The starting design was an 84-residue minibinder that laid its β-strands across a largely helical face of the target, a DUF3368 domain-containing protein from a Methanomicrobiales archaeon.

Target sequence: MFVIDADILSIFAKSDNLTLLRELFGNNAVMTPAIFQEITAPIDYGYEYPYTIIQTIKTVQMNEDAMVFYHEISQNKKLGRGECEAIAYCLNTSSTFITNDRKAREVASEYGITVISLPALLKVIIKRNIRTREEVKKILDKMKTSDNYTINPAVEREIFQ

Starting binder: MKEEEFLEVIDYFKKKYKKKFKIFQFDDALYVVSKKGSAAILYNPETGRVLISLNGKPYMYKDPTKEEAYDKILKAFKKYEEAQ

Here is the predicted structure of the unmutated complex.
């Protein structure tokens, strides 16, 4: 499974590129209950894009073993509920975590979880011939305008190498 | 509903299911779990929104009353219990 953080789900939805997650991962692209709650909060403020996320990405469940990991992580790490839940699920199921939050990536890596950042995900899209370099440049530009995404110029250049 | 009312609701269900299922509470989130899955209740204090995630299927309720929340959570946990 590929557990996708709220920030990643939102930036793809806002840029009208959410289908790329399905093209990459199929039915293995998932979110957890707390991530679902987080991505749906904008509905209360009149935003429509969260409905696309709900229709595209399924929600998984936390079992007893995952919740034991969640409890440990939440006691010892300063992470949001969605991040603790996602890391716990990934640890219990040997899943990959897709997130842009540096602290969450560090914690997940300490547990031996495979973690993919947004720049790394964009590079994979090119490498797997899902989109061309020129198409990904346009997608990234749209992410910058639709979600105010900022990226280090050196990291941006590396996506296209 | 207000956060204090929600905490009263989940306290009732926590006590009700404590001896039947393993329970985790993290502030205003309640998880009733087994080896196979969970019934999870999540609350948003900014909007009053309640999420019930029943074995991965989400149900959203916009700012329910205390009584409405009791009824929805009871129904969800009965379905969860019967499925176990």
């Amino acid at each position: 499974m590929f557990v996708i953080d709220a920030d990643i789900l939102s930036i793809f939805a806002k840029s009208d590129n959410l289908t790329l997650l399905r093209e990459l991962f199929g039915n293995n692209a998932v979110m957890t209950p707390a991530i679902f709650q987080e991505i749906t909060a904008p509905i209360d403020y009149g935003y429509e894009y969260p409905y696309t996320i709900i229709q595209t990405i399924k929600t998984v469940q936390m079992n007893e073993d995952a919740m034991v990991f969640y409890h440990e992580i939440s006691q010892n790490k300063k992470l949001g509920r969605g991040e603790c839940e996602a890391i716990a699920y990934c640890l219990n199921t040997s899943s990959t975590f897709i997130t842009n939050d540096r602290k969450a990536r560090e914690v997940a890596s300490e547990y031996g979880i495979t973690v993919i950042s947004l720049p790394a995900l964009l590079k994979v899209i090119i490498k797997r011939n899902i989109r061309t370099r020129e198409e990904v440049k346009k997608i990234l530009d749209k992410m910058k305008t639709s979600d105010n995404y900022t990226i280090n110029p050196a990291v941006e250049r590396e996506i296209f190498q | 509903m207000k956060e204090e009312e929600f905490l009263e609701v989940i306290d009732y269900f926590k006590k009700k299911y404590k001896k039947k299922f393993k329970i985790f509470q993290f502030d205003d989130a309640l998880y009733v779990v087994s080896k196979k899955g969970s019934a999870a209740i999540l609350y948003n204090p900014e909007t009053g929104r309640v999420l019930i995630s029943l074995n991965g299927k989400p149900y959203m309720y916009k700012d329910p009353t205390k009584e409405e929340a009791y009824d929805k959570i009871l129904k969800a946990f009965k379905k969860y219990e019967e499925a176990q």

All structures were predicted, and each effect was judged by a computed interface score, with nothing measured in the lab.

The binder's first two strands set aromatic rings against the target's Met67, Tyr70 and His71, while its later strands covered the target's Pro33, Phe36 and Gln37. Binder Asp28, Lys35 and Arg49 formed salt bridges with target Arg81, Asp65 and Asp44, respectively. Each candidate was made from the best binder so far, the working design, and compared with it.

## Candidate 1: S34Y+S38Q

Binder Ser34 had shared a backbone hydrogen bond with target Glu64, and Ser38 had bonded to the backbone of target Met62. Replacing both brought a large predicted loss. The binder could not be placed reliably, perhaps because larger side chains did not fit where the backbones ran close.

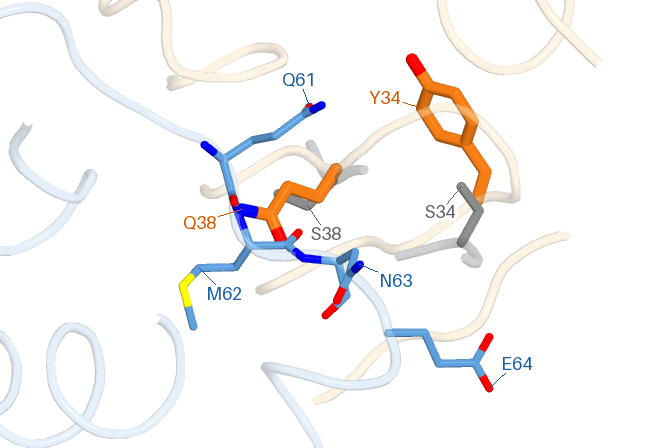
S34Y+S38Q laid onto the earlier pose near target Gln61 to Glu64, with old side chains gray, new ones orange and target residues blue. Dashes in these pictures mark polar contacts in a single prediction; the description keeps to bonds found in a majority of the models.

## Candidate 2: Y31M+E46W+L51Q

Binder Tyr31 had touched target Met67 and Tyr70 and hydrogen-bonded to Glu85; Glu46 had grazed target Tyr45, and Leu51 had rested on target Phe36 and Gln37. Predicted affinity was much lower. The binder adopted a different pose, with Met31 against target Phe36, Ile54 and Thr59, Gln51 at target Gln61 and Met62, and Trp46 without a steady partner. Losing the tyrosine may have removed an anchor.

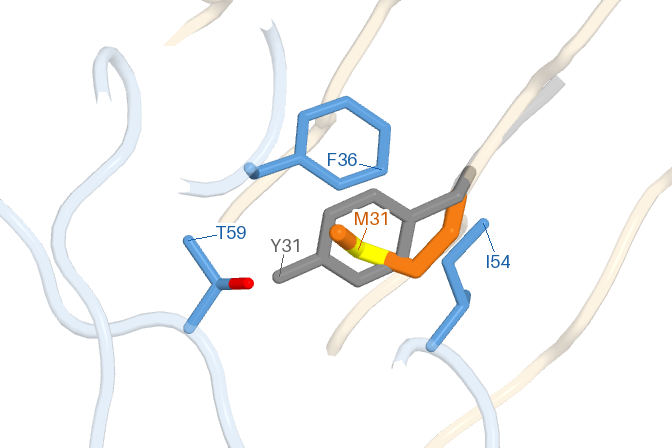
Y31M near target Phe36, Ile54 and Thr59, with the old binder laid onto the new pose.

## Candidate 3: K22Y+F26M+S53Y

The binder's Lys22 had lain against target Glu64, Phe26 against target Met67, Tyr70 and His71, and Ser53 against target Pro33. This candidate was far inferior by the score. No dependable pose emerged, so contacts could not explain why.

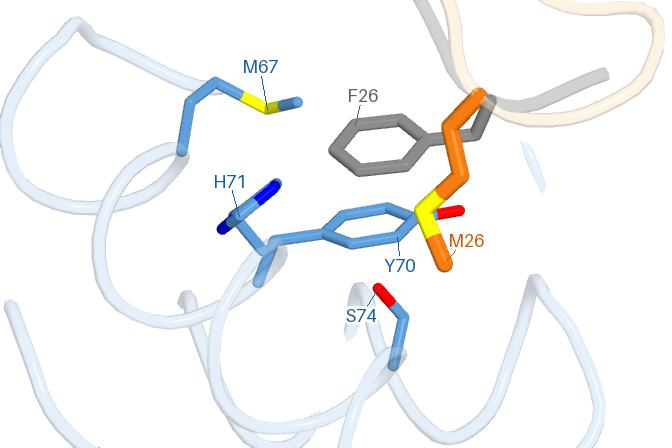
F26M laid onto the earlier pose beside target Met67, Tyr70 and His71.

## Candidate 4: F24Y+F26Y+L51T

Binder Phe24 and Phe26 had both contacted target Met67 and His71, while Leu51 had covered target Phe36 and Gln37. The modelled interaction got stronger, and this became the working design.

Tyr26 kept the old ring's packing, hydrogen-bonded to target His71 and made a backbone hydrogen bond with target Arg81. Tyr24 and Thr51 had fewer partners than their predecessors, but binder Ala40 now reached target Pro33, and Met60 reached target Ile43. Adding a hydroxyl without giving up the ring plausibly helped at position 26, although no mutation was tested alone.

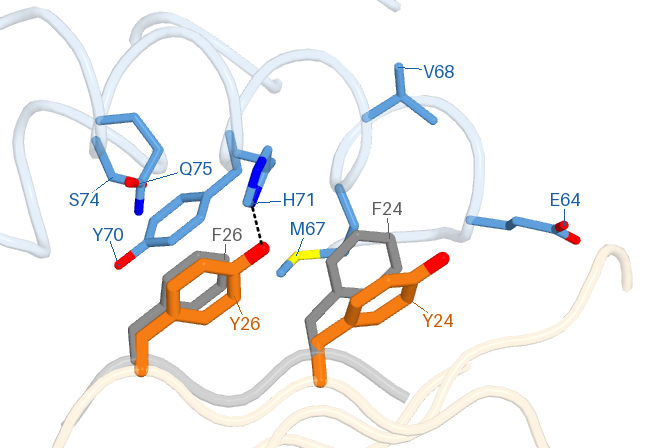
F24Y+F26Y beside target Met67, Val68, Tyr70 and His71.

## Candidate 5: D27N+L42M+E46D

Binder Leu42 had sat on target Pro33, Ala34 and Gln37, whereas Asp27 and Glu46 had only brushed target Arg81 and Tyr45, respectively. Predicted affinity was essentially unchanged, and the mutations were not kept. Met42 preserved leucine's contacts and added target Arg81, which lost its salt bridge to binder Asp28. Another hydrophobic side chain of similar size seemed acceptable here.

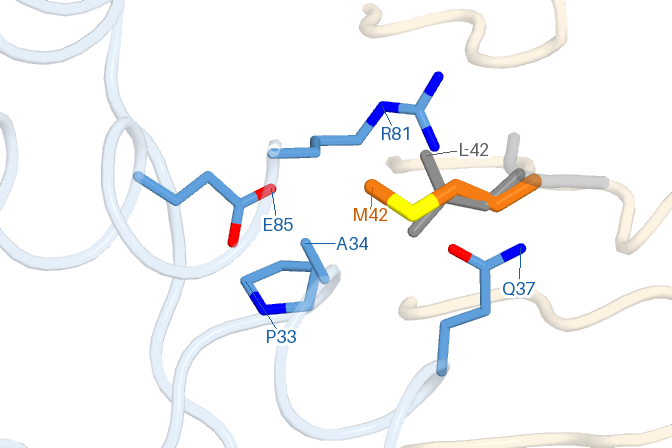
L42M among target Pro33, Ala34, Gln37 and Arg81.

## Candidate 6: Y31F+V33K+L42M

Binder Tyr31 had hydrogen-bonded to target Glu85, Val33 had nestled against target Asn63, Glu64 and Met67, and Leu42 had covered the patch around target Pro33. A large predicted loss followed, with no reliable pose. Since L42M had just been tolerated, the likelier causes were the missing hydroxyl at position 31 or a long, charged lysine in valine's place.

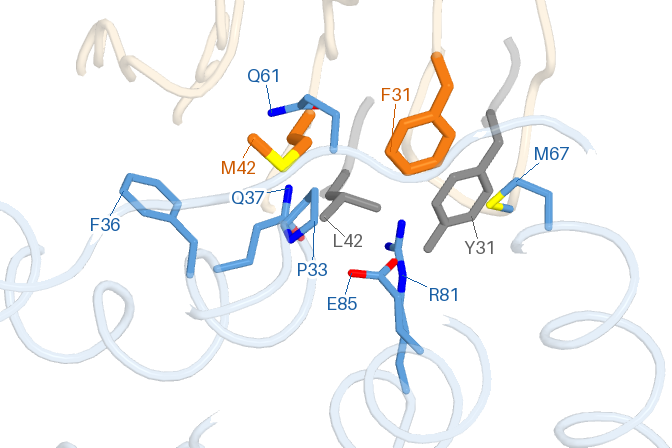
Y31F+L42M with target Pro33, Gln37, Met67 and Glu85.

## Candidate 7: Y26F+R49I+P58V

Binder Tyr26 had bonded to target His71 and Arg81, Arg49 had paired with target Asp44, and Pro58 had touched target Phe36 and Thr59. The modelled interaction got weaker. Phe26 and Val58 still packed, but position 26 lost its hydrogen bonds, and Ile49 merely skimmed the target. The salt bridges to target Asp44 and Arg81 also vanished, suggesting that packing could not replace these polar contacts.

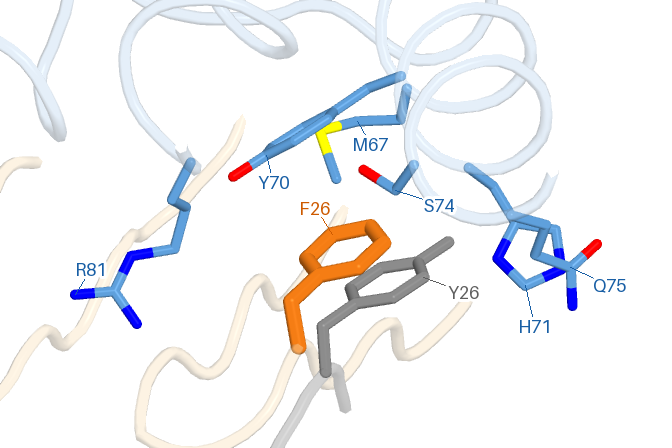
Y26F facing target Met67, Tyr70, His71 and Ser74.

## Candidate 8: K35R+L42P+E46D

Binder Lys35 had formed a salt bridge with target Asp65, Leu42 had met target Pro33, Ala34 and Gln37, and Glu46 had grazed target Tyr45. By the score, the result was far inferior. Its pose was uncertain. Proline was the main suspect, because it lacks the backbone NH used in strand pairing, and the other mutations were conservative.

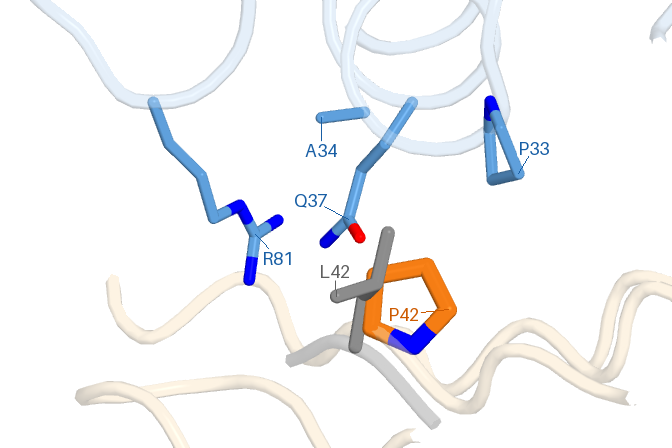
L42P near target Pro33, Ala34 and Gln37.

## Candidate 9: Y43L+N44I+E46G

Binder Tyr43 had made a backbone hydrogen bond with target Gln37; Asn44 had lightly touched target Gln37 and Ala41, and Glu46 target Tyr45. Predicted affinity fell sharply. Ile44 leaned on target Gln37, but Leu43 and Gly46 had no lasting contacts, and binder Ser38 lost its backbone bond with target Gln61. The mutations may have unsettled the third strand.

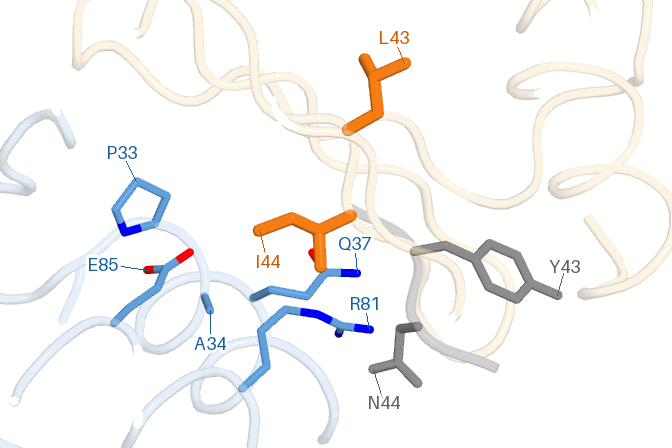
Y43L+N44I near target Pro33, Ala34 and Gln37, with the old binder laid onto the new pose.

## Candidate 10: A40V+K62R

Binder Ala40 had rested on target Pro33, and Lys62 had scarcely reached target Asp44. The pair gave a predicted gain and was carried into the working design.

Val40 stayed on target Pro33, Arg62 formed a salt bridge with target Asp44, and binder Met60 gained contact with target Tyr51. Valine probably filled the space by the proline ring better, while arginine's broad guanidinium group suits a carboxylate. Either or both could have produced the gain.

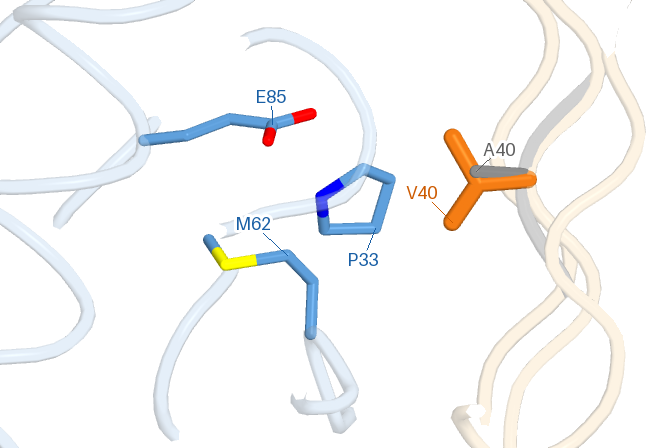
A40V with target Pro33, Met62 and Glu85.

## Candidate 11: K22R+R49L+G56V

Binder Lys22 and Arg49 had formed salt bridges with target Glu64 and Asp44, respectively, and Gly56 had skirted target Thr59 to Gln61. The modelled interaction became much weaker. Arg22 kept its bridge, but Leu49 met target Gln37 and Thr40 instead of Asp44, and binder Lys35 parted from target Asp65. New contacts between Val56 and target Lys58 and Thr59 apparently could not offset the lost charge pairs.

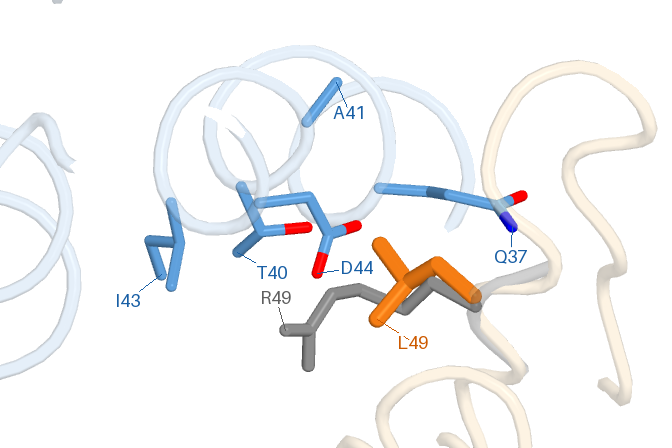
R49L near target Gln37, Thr40 and Asp44.

## Candidate 12: Y26Q+S34K+S38T

Binder Tyr26 had lain against target Met67, Tyr70 and His71, while Ser34 and Ser38 had made backbone bonds with target Glu64 and Gln61. The predicted loss was large. Gln26 bonded to target Ser74 but left Met67 and His71, and Lys34 found no steady partner, although Thr38 engaged target Met62 and Met67. Losing the ring and the backbone bond at position 34 probably outweighed the additions.

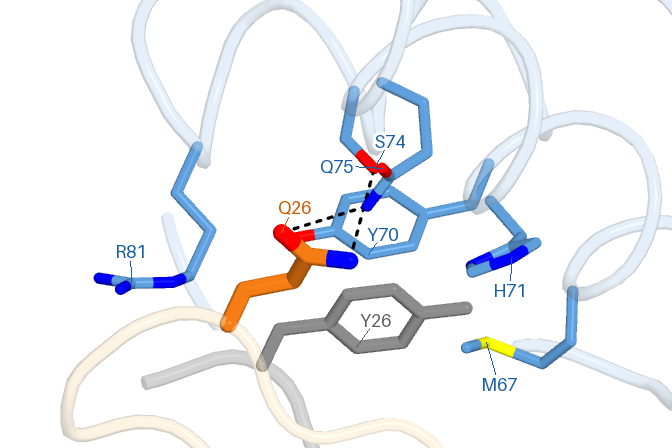
Y26Q beside target Met67, Tyr70, His71 and Ser74.

## Candidate 13: Y26W+V33F+R49G

Binder Tyr26 had hydrogen-bonded to target His71, Val33 had touched target Asn63, Glu64 and Met67, and Arg49 had paired with target Asp44. Predicted affinity was lower. Both new rings packed against the target, but Trp26 lacked tyrosine's hydrogen bonds and Gly49 could form no salt bridge. Binder Ser34 and Lys35 also lost backbone bonds, possibly displaced by the bulkier Phe33.

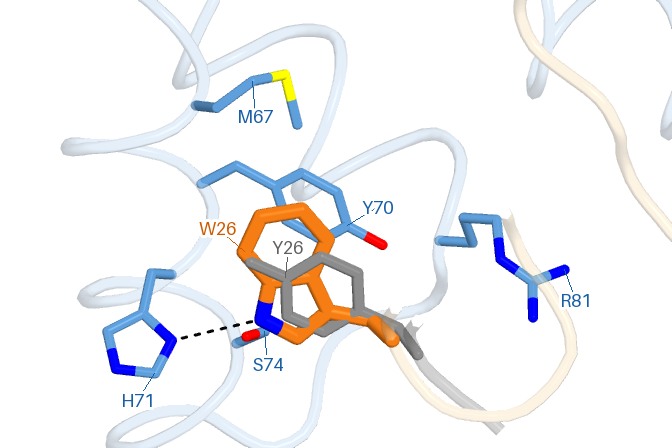
Y26W facing target Met67, Tyr70 and His71.

## Candidate 14: K22H+E46N+R49Q

The binder's Lys22 and Arg49 had paired with target Glu64 and Asp44, with Glu46 at the edge of target Tyr45. This combination proved far inferior by the score. His22 hydrogen-bonded to target Glu64, Gln49 turned to target Thr40, and Asn46 remained peripheral. Giving up salt bridges to these acidic residues was a likely cause.

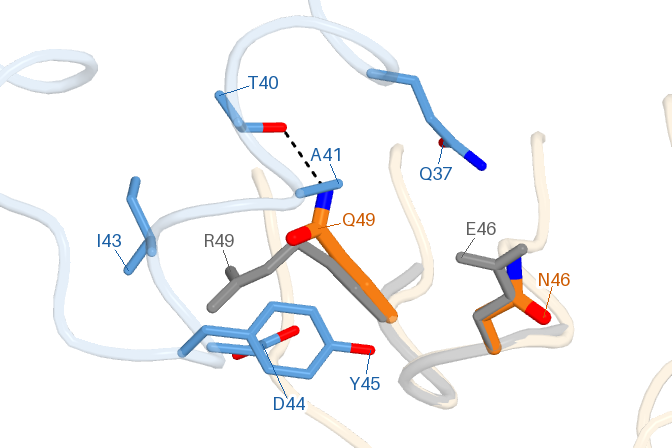
E46N+R49Q near target Thr40, Asp44 and Tyr45.

## Candidate 15: G37A+R49N+Y80F

Binder Gly37 had brushed target Gln61 and Asn63, Arg49 had bridged to target Asp44, and Tyr80 had lacked any steady target contact. The modelled interaction was about as strong as before, so the working design stayed. Ala37 and Phe80 remained marginal to the interface, while Asn49 hydrogen-bonded to target Asp44. With binder Arg62 also engaging that aspartate, a neutral hydrogen bond may have sufficed.

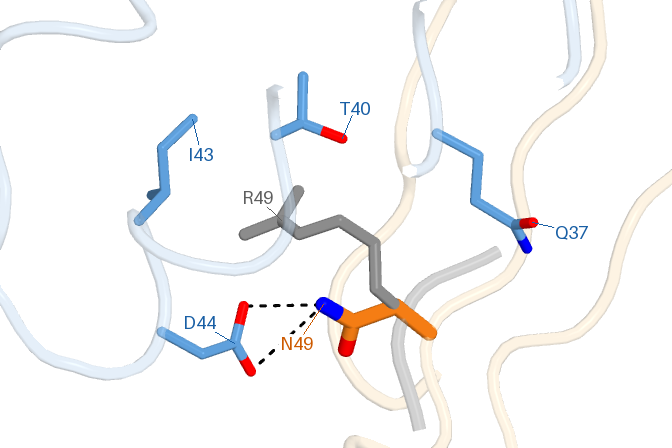
R49N near target Gln37, Thr40 and Asp44.

## What the target wants from a binder

Candidate 10 was the best design overall, carrying F24Y+F26Y+A40V+L51T+K62R. Its interface was confidently modelled, and its predicted affinity was far higher than the starting design's.

Final binder: MKEEEFLEVIDYFKKKYKKKFKIYQYDDALYVVSKKGSAVILYNPETGRVTISLNGKPYMYRDPTKEEAYDKILKAFKKYEEAQ

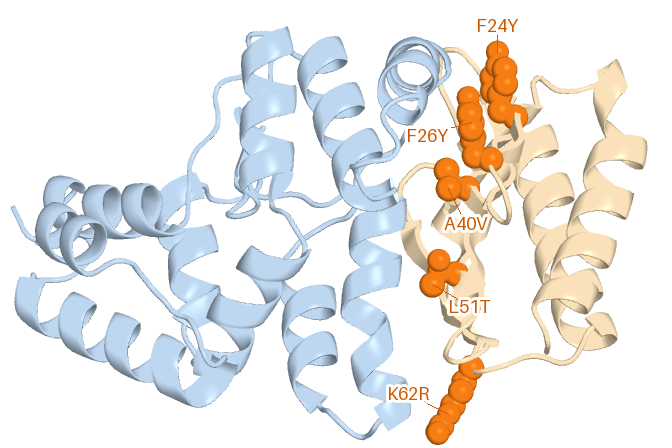
The final complex, with the target pale blue, the binder pale orange and side chains that differ from the start as orange spheres.

Because mutations always came in groups, preferences at single positions are inferences. The predictions favored tyrosines at binder positions 26 and 31, whose rings packed around target Met67 while they hydrogen-bonded to target His71 and Glu85. Over target Pro33, they favored hydrophobic side chains: valine at binder position 40 and leucine or methionine at 42. Binder Thr51, Pro58 and Met60 covered target Phe36.

The target's acidic residues were best met by basic partners, with binder Lys22 at Glu64, Lys35 at Asp65, and Arg49 and Arg62 at Asp44. Asparagine, which still bonded to that aspartate, was the only replacement at position 49 that came without a predicted loss.

The predictions disfavored combinations that enlarged binder Val33, Ser34 or Ser38, put proline in the third strand, or traded hydrogen bonds and salt bridges for packing alone.